The target is a UbiC transcription regulator-associated domain-containing protein from Dactylosporangium sucinum.

Target sequence: MARPPITKSIELTSFSDDMRRRGLQPGSHLRTAESLPAGAAVGFALGLSPAQEVVHLERVRTADGVPMCVEHSYLSVPGLLDQPLDGSLYDLLRDRYHIRLVRAEQSIRATVLDQETAALLEVPPFSPALLVERTTYDQRDRPVERAISTYRGDRYAFEIEVVRPSTED

Starting binder, 75 residues: GDISFRLRVKVEDGYLAVTITIKEDDKEYVYEAVLNDDKTKAIKVEYTLTSGDTKVTIEIDIKADGSLKIKIEIN

The two are predicted to dock like this:
Amino acid sequence: MARPPITKSIELTSFSDDMRRRGLQPGSHLRTAESLPAGAAVGFALGLSPAQEVVHLERVRTADGVPMCVEHSYLSVPGLLDQPLDGSLYDLLRDRYHIRLVRAEQSIRATVLDQETAALLEVPPFSPALLVERTTYDQRDRPVERAISTYRGDRYAFEIEVVRPSTED
Amino acid sequence: GDISFRLRVKVEDGYLAVTITIKEDDKEYVYEAVLNDDKTKAIKVEYTLTSGDTKVTIEIDIKADGSLKIKIEIN
């Protein structure tokens, strides 16, 4: 017996939510918060001219105080730098800017850490790493965030988990 | 009943290792691959829910530079 399709957005989770699901305490150290021109690559990803300004955030993300990734986020959200940036970015976007992030396109590859990134992550240079690049879209299918995250490969696995609650029970 | 799926990607001996786990009630279906050669260009996993025609599709394209592009649909 065929039922009508149920369309559900894949739940996009923040780093913080991901760490909590794994039983770890998330943290973050904001290293850079600035406005700068998008440039060619970020501009292409966000559908902006290269001259258009975006917000750039550089963060070291931690789990139980241990550094896990260096993340560069580029956002087309005017006024974001005027907000407190010490909490969940996605919650801020939803609650303050009414931006619901509903879809992402991601690429993942293996790489090795350069010396600067390895130092930030407290591992030897050239340690294995996961490089995750993501473009995230809002409810109007507009690109909002381009993120480049470099995870230490010895302690991180990229995971997407979706649980569909039963509505038939 | 409830369904969940998990896509997991980690680095193993310098290569990407992919695990896809789909659970429906007490049943579990697992796909695993280590991408240690250049012949695999795509991974596609489709799972149709027992209770209907809802389908979960996970598509992974493996690009020439070794990066994975991941698309997940629930229809």

All structures and binding outcomes here are computational predictions, and none has been measured.

Assuming the T50V variant were built, would it be expected to bind better than the starting design? Most likely, yes, and by a wide margin. Neither threonine nor valine at this position, in the binder's fourth strand, keeps a steady contact with the target. The differences lie elsewhere: binder S51, I70 and K71 gain contacts with target I6, I160 and E105, respectively, while binder D2 loses its hydrogen bond to the backbone of target S166. Valine keeps threonine's strand-friendly branched shape but replaces its hydroxyl with a methyl group, so it may help by steadying the binder's own fold. T50V is carried forward, and this design becomes the incumbent, the best so far.

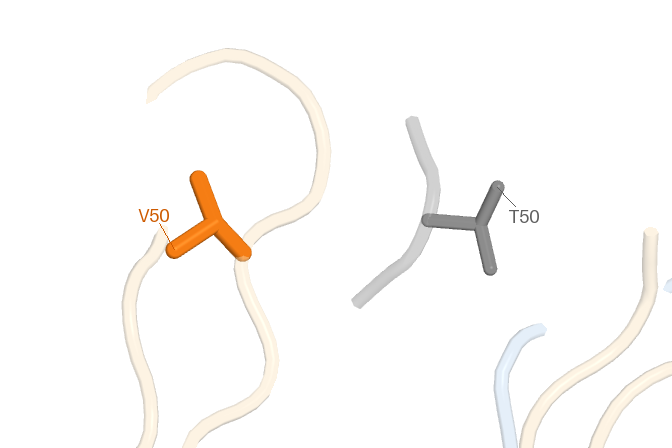
T50V, with the old binder laid onto the new pose, the old side chain gray and the new one orange; target residues, blue in close-ups, are too distant to be drawn. Throughout, dashed lines are the polar contacts of just the one model drawn; the text goes by what most predictions agree on, which may be fewer bonds.

Is the V50A variant predicted to be a better binder than the incumbent? No, it comes out far poorer. V50 has no lasting target contact to lose, yet with alanine the binder cannot be placed reliably on the target. Alanine is smaller and less inclined to form strands. Together with the threonine result, this suggests that the position benefits from a side chain that is both branched and nonpolar. V50 stays.

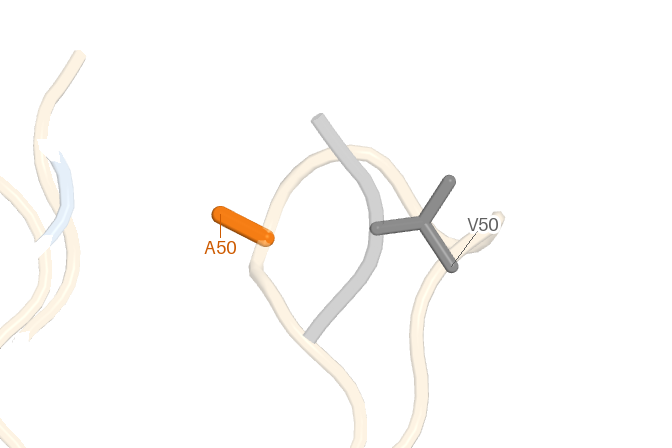
V50A, with the variant laid onto the earlier design's pose and no target residue near enough to be drawn.

What would you expect if L16A were applied to the binder? Expect much weaker binding. In the incumbent, L16 reaches from the second strand to rest against target I108, R109 and A110. With alanine, no trustworthy arrangement of the complex emerges. A lone methyl group probably cannot cover the surface that leucine does, so L16 is kept.

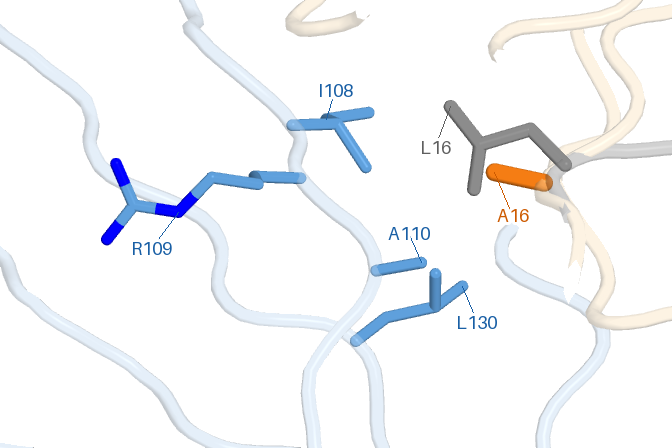
L16A, shown with target I108, R109, A110 and L130.

How would you describe the predicted impact of L7M on binding? Negligible, most likely. L7, in the binder's first strand, touches target F158 and I160 and shares a backbone hydrogen bond with I160. Methionine keeps both interactions with I160 but not the F158 contact, and binder S51 parts from target I6. Another sizeable nonpolar side chain seems to serve about as well here, and the incumbent stands.

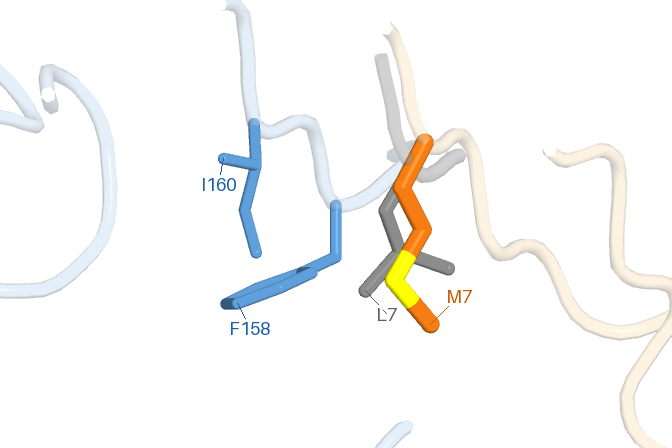
L7M, shown with target F158 and I160.

Does F5L reduce the binder's predicted hold on the target? No, the modelled hold is about the same. Like phenylalanine, leucine at this first-strand position lies against target V162 and pairs with its backbone. Elsewhere, binder L49 and S51 trade their contacts with target I6 for target V162 and P165, respectively. The aromatic ring appears dispensable when another hydrophobic group meets V162, but with no gain the substitution is not adopted.

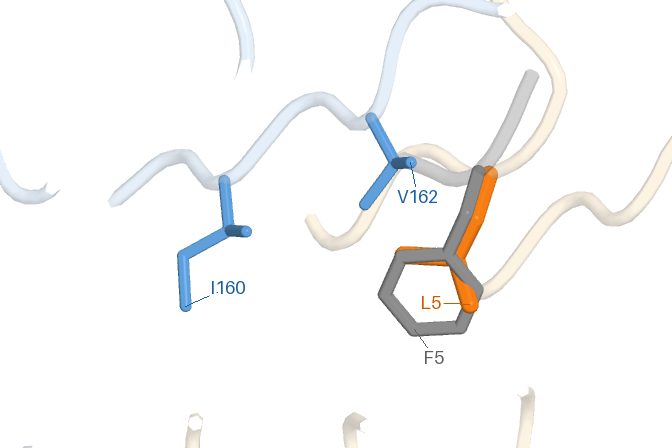
F5L, shown with target I160 and V162.

Is it true that E73R would be expected to impair recognition of the target? Not true; predicted recognition stays steady. E73, in the binder's sixth strand, sits against target R103. Arginine keeps that contact, bringing two positive charges together, and also forms a salt bridge with target D141. The repulsion and attraction may roughly cancel. Binder L49 gains a contact with target V162, while both it and S51 leave target I6. E73 remains.

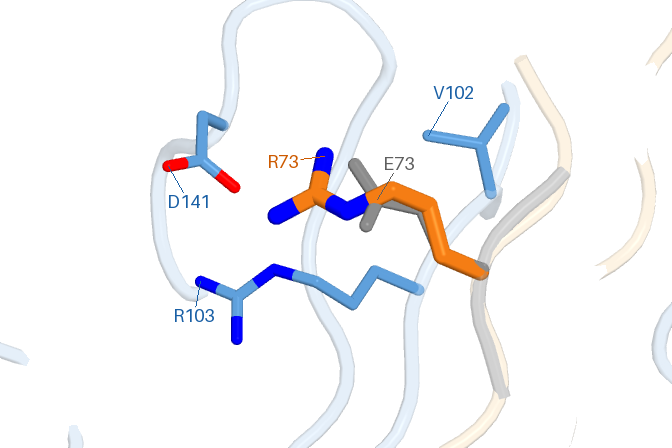
E73R, shown with target V102, R103 and D141.

If the F5Y variant were built, would it beat the incumbent? Probably not; its predicted binding falls far short. Tyrosine preserves the backbone hydrogen bond with target V162 but loses the snug contact that both phenylalanine and leucine make there. Binder D2 gains a contact with target P165 and a hydrogen bond to the backbone of target S166, evidently without compensating. The added hydroxyl may be too polar, or make the side chain too long, for this spot. F5 is retained.

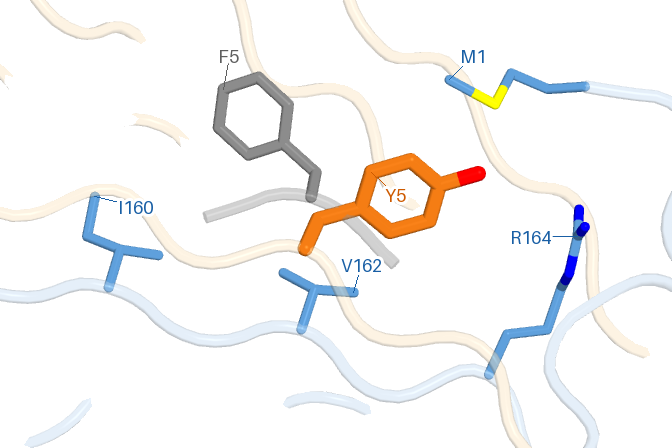
F5Y, shown with target M1, I160, V162 and R164.

Is the L68E variant expected to bind better than the incumbent? No, it is predicted to bind far worse. L68, in the binder's sixth strand, leans on target I108 and hydrogen-bonds to it backbone to backbone. Glutamate holds no steady contact, and the binder shifts: its I43 now pairs with target I108, and its A42 meets target R109. The salt bridge from binder R6 to target E161 disappears, as do the contacts of binder V9 and L49 with target I108 and I6, respectively. A charge beside the nonpolar I108 plausibly disfavors the original strand pairing. The variant is set aside.

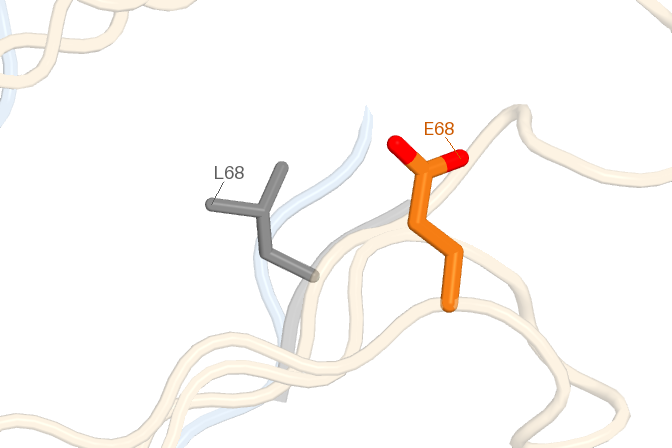
L68E, with the old binder laid onto the new pose and no target residue near enough to be drawn.

What would you expect from G1P, in the loop at the binder's N-terminus? Expect much weaker binding. Glycine and proline each only graze target R164, and the one contact lost is distant, between binder I70 and target I160. Proline restricts the backbone far more than glycine does, but the contacts do not explain so large a drop. G1 stays.

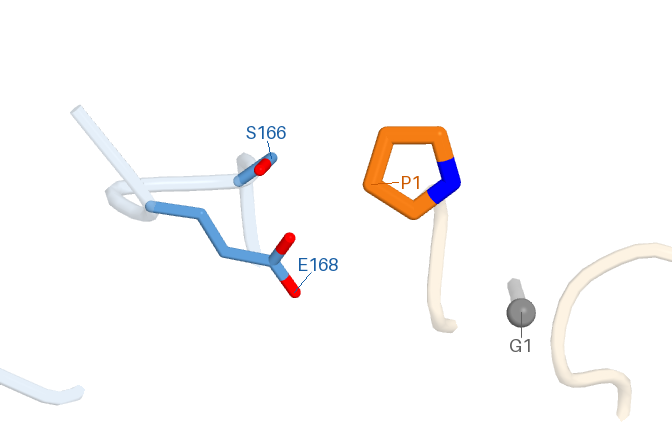
G1P, with the old binder laid onto the new pose, shown with target S166 and E168.

How would you describe the predicted impact of I72T on binding? Positive, most likely. I72, in the binder's sixth strand, contacts target L12 and I160 and makes a backbone hydrogen bond with target A104. Threonine keeps only the hydrogen bond. Binder S51 gains a contact with target P165, and both it and L49 lose target I6. Threonine's branched shape should still suit a strand, but the contacts do not show why giving up nonpolar packing helps. I72T joins T50V in the new incumbent.

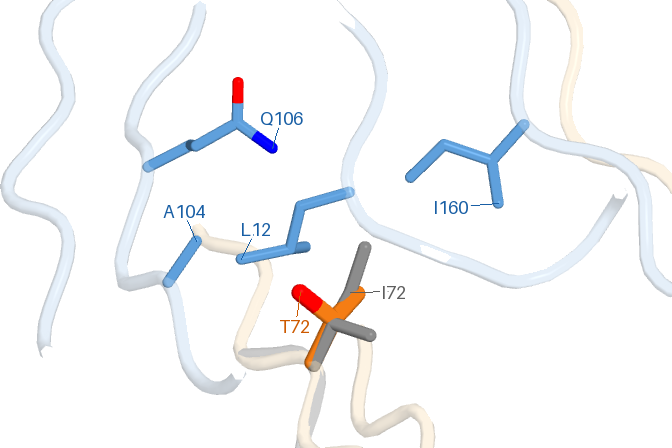
I72T, shown with target L12, A104, Q106 and I160.

Does I74E loosen the binder's predicted grip on the target? No, the computed grip is essentially unaffected. Near the end of the sixth strand, isoleucine nestles against target I10 and E11, whereas glutamate hydrogen-bonds to target S9. Both keep the backbone pairing with target V102. A polar interaction seems to make up for the lost packing without surpassing it, so I74 is kept.

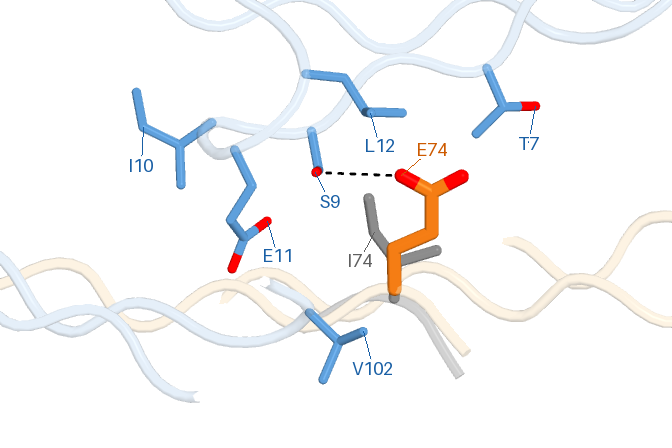
I74E, shown with target T7, S9, I10, E11, L12 and V102.

True or false: would I70V be predicted to impair recognition of the target? False; modelled recognition holds about level. I70, also in the binder's sixth strand, touches target I108, F158 and I160. The shorter valine loses these contacts, and binder V9 loses its contact with target I108, but the backbone hydrogen bond to target Q106 survives. Strand pairing may matter more here than the reach of the side chain. The incumbent is unchanged.

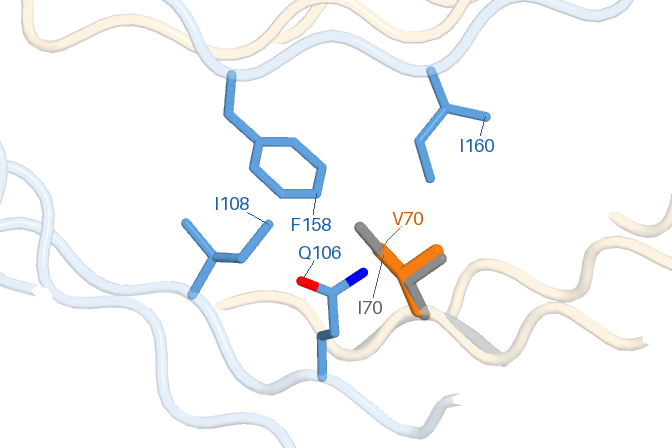
I70V, shown with target Q106, I108, F158 and I160.

Assuming the S51D variant were built, would it outdo the incumbent? Probably not; their predicted binding is about even. S51, in the binder's fourth strand, rests against target P165. Aspartate instead forms a salt bridge with target R3 and touches target I6, while binder I74 loses its contact with target E11. The new charge pair may do little more than repay the cost of shedding water. S51 remains.

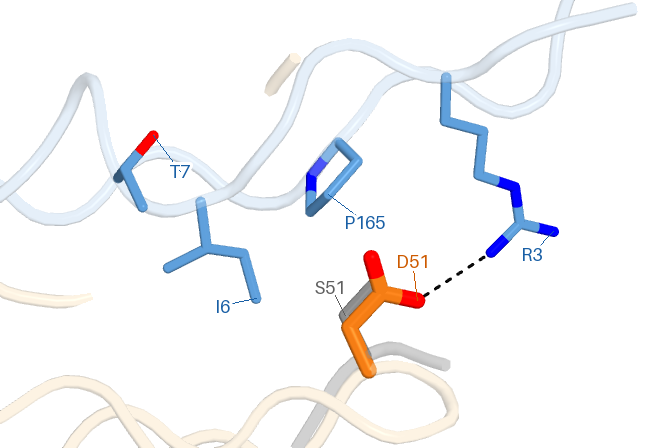
S51D, shown with target R3, I6, T7 and P165.

Is the T54E variant predicted to be a better binder than the incumbent? No, the two come out on par. T54, in the binder's fifth strand, has no persistent target contact, and glutamate only brushes target I6 and T7. The position is probably too peripheral for the added charge to matter, and the substitution is not kept.

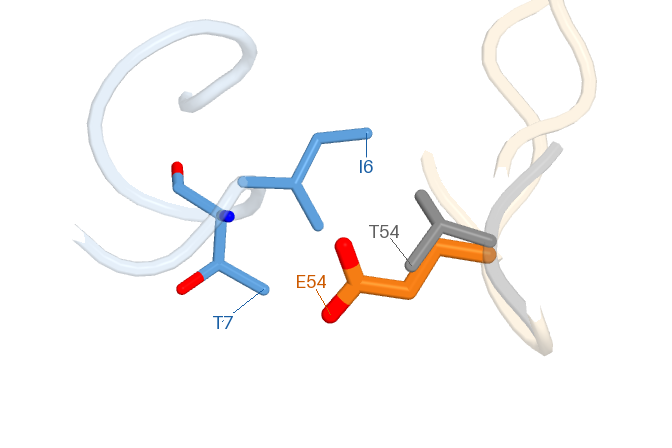
T54E, shown with target I6 and T7.

What would you expect if L68V were applied to the binder? Expect roughly unchanged binding. In the current incumbent, L68 engages target I108 only through a backbone hydrogen bond, and valine does the same. Unlike glutamate, valine is nonpolar and well suited to strands, which may be why the pairing survives. L68 stays.

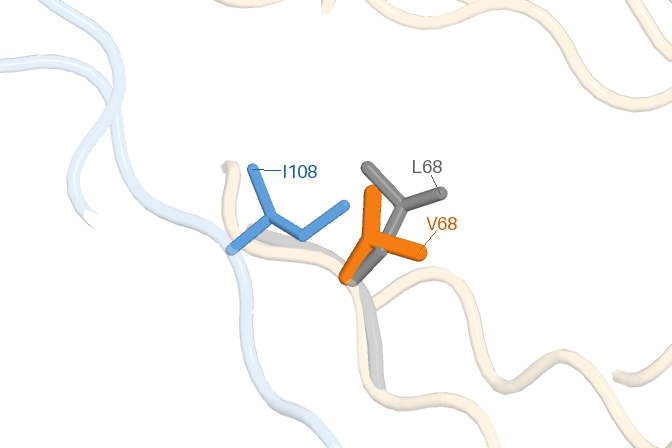
L68V, shown with target I108.

The best design overall carries T50V and I72T. It is predicted to bind far better than the starting design, and its interface is modelled with confidence.

Final binder: GDISFRLRVKVEDGYLAVTITIKEDDKEYVYEAVLNDDKTKAIKVEYTLVSGDTKVTIEIDIKADGSLKIKTEIN

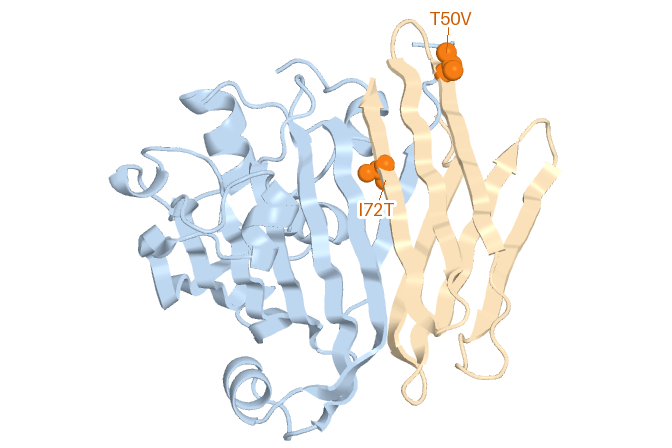
The whole final complex, with the target pale blue, the binder pale orange and the changed side chains, V50 and T72, as orange spheres.

The predictions favor a binder that pairs backbone to backbone with two target strands. The binder's first strand runs along target F158, I160 and V162 through V9, L7 and F5, while its R6 and R8 form salt bridges with target E161 and E159. Its sixth strand pairs with target I108, Q106, A104 and V102 through positions 68, 70, 72 and 74.

Among the binder's side chains, the predictions favor nonpolar groups of suitable size: phenylalanine or leucine at 5, leucine or methionine at 7, leucine at 16, leucine or valine at 68, and isoleucine or valine at 70. They prefer valine at 50, although it makes no steady target contact, and threonine over isoleucine at 72, so more nonpolar contact is not always better. The charged substitutions tried at 51, 54, 73 and 74 are tolerated but bring no predicted gain, even when they add a salt bridge. The choices to avoid, on these predictions, are alanine at 16, alanine or threonine at 50, tyrosine at 5, glutamate at 68 and proline at 1.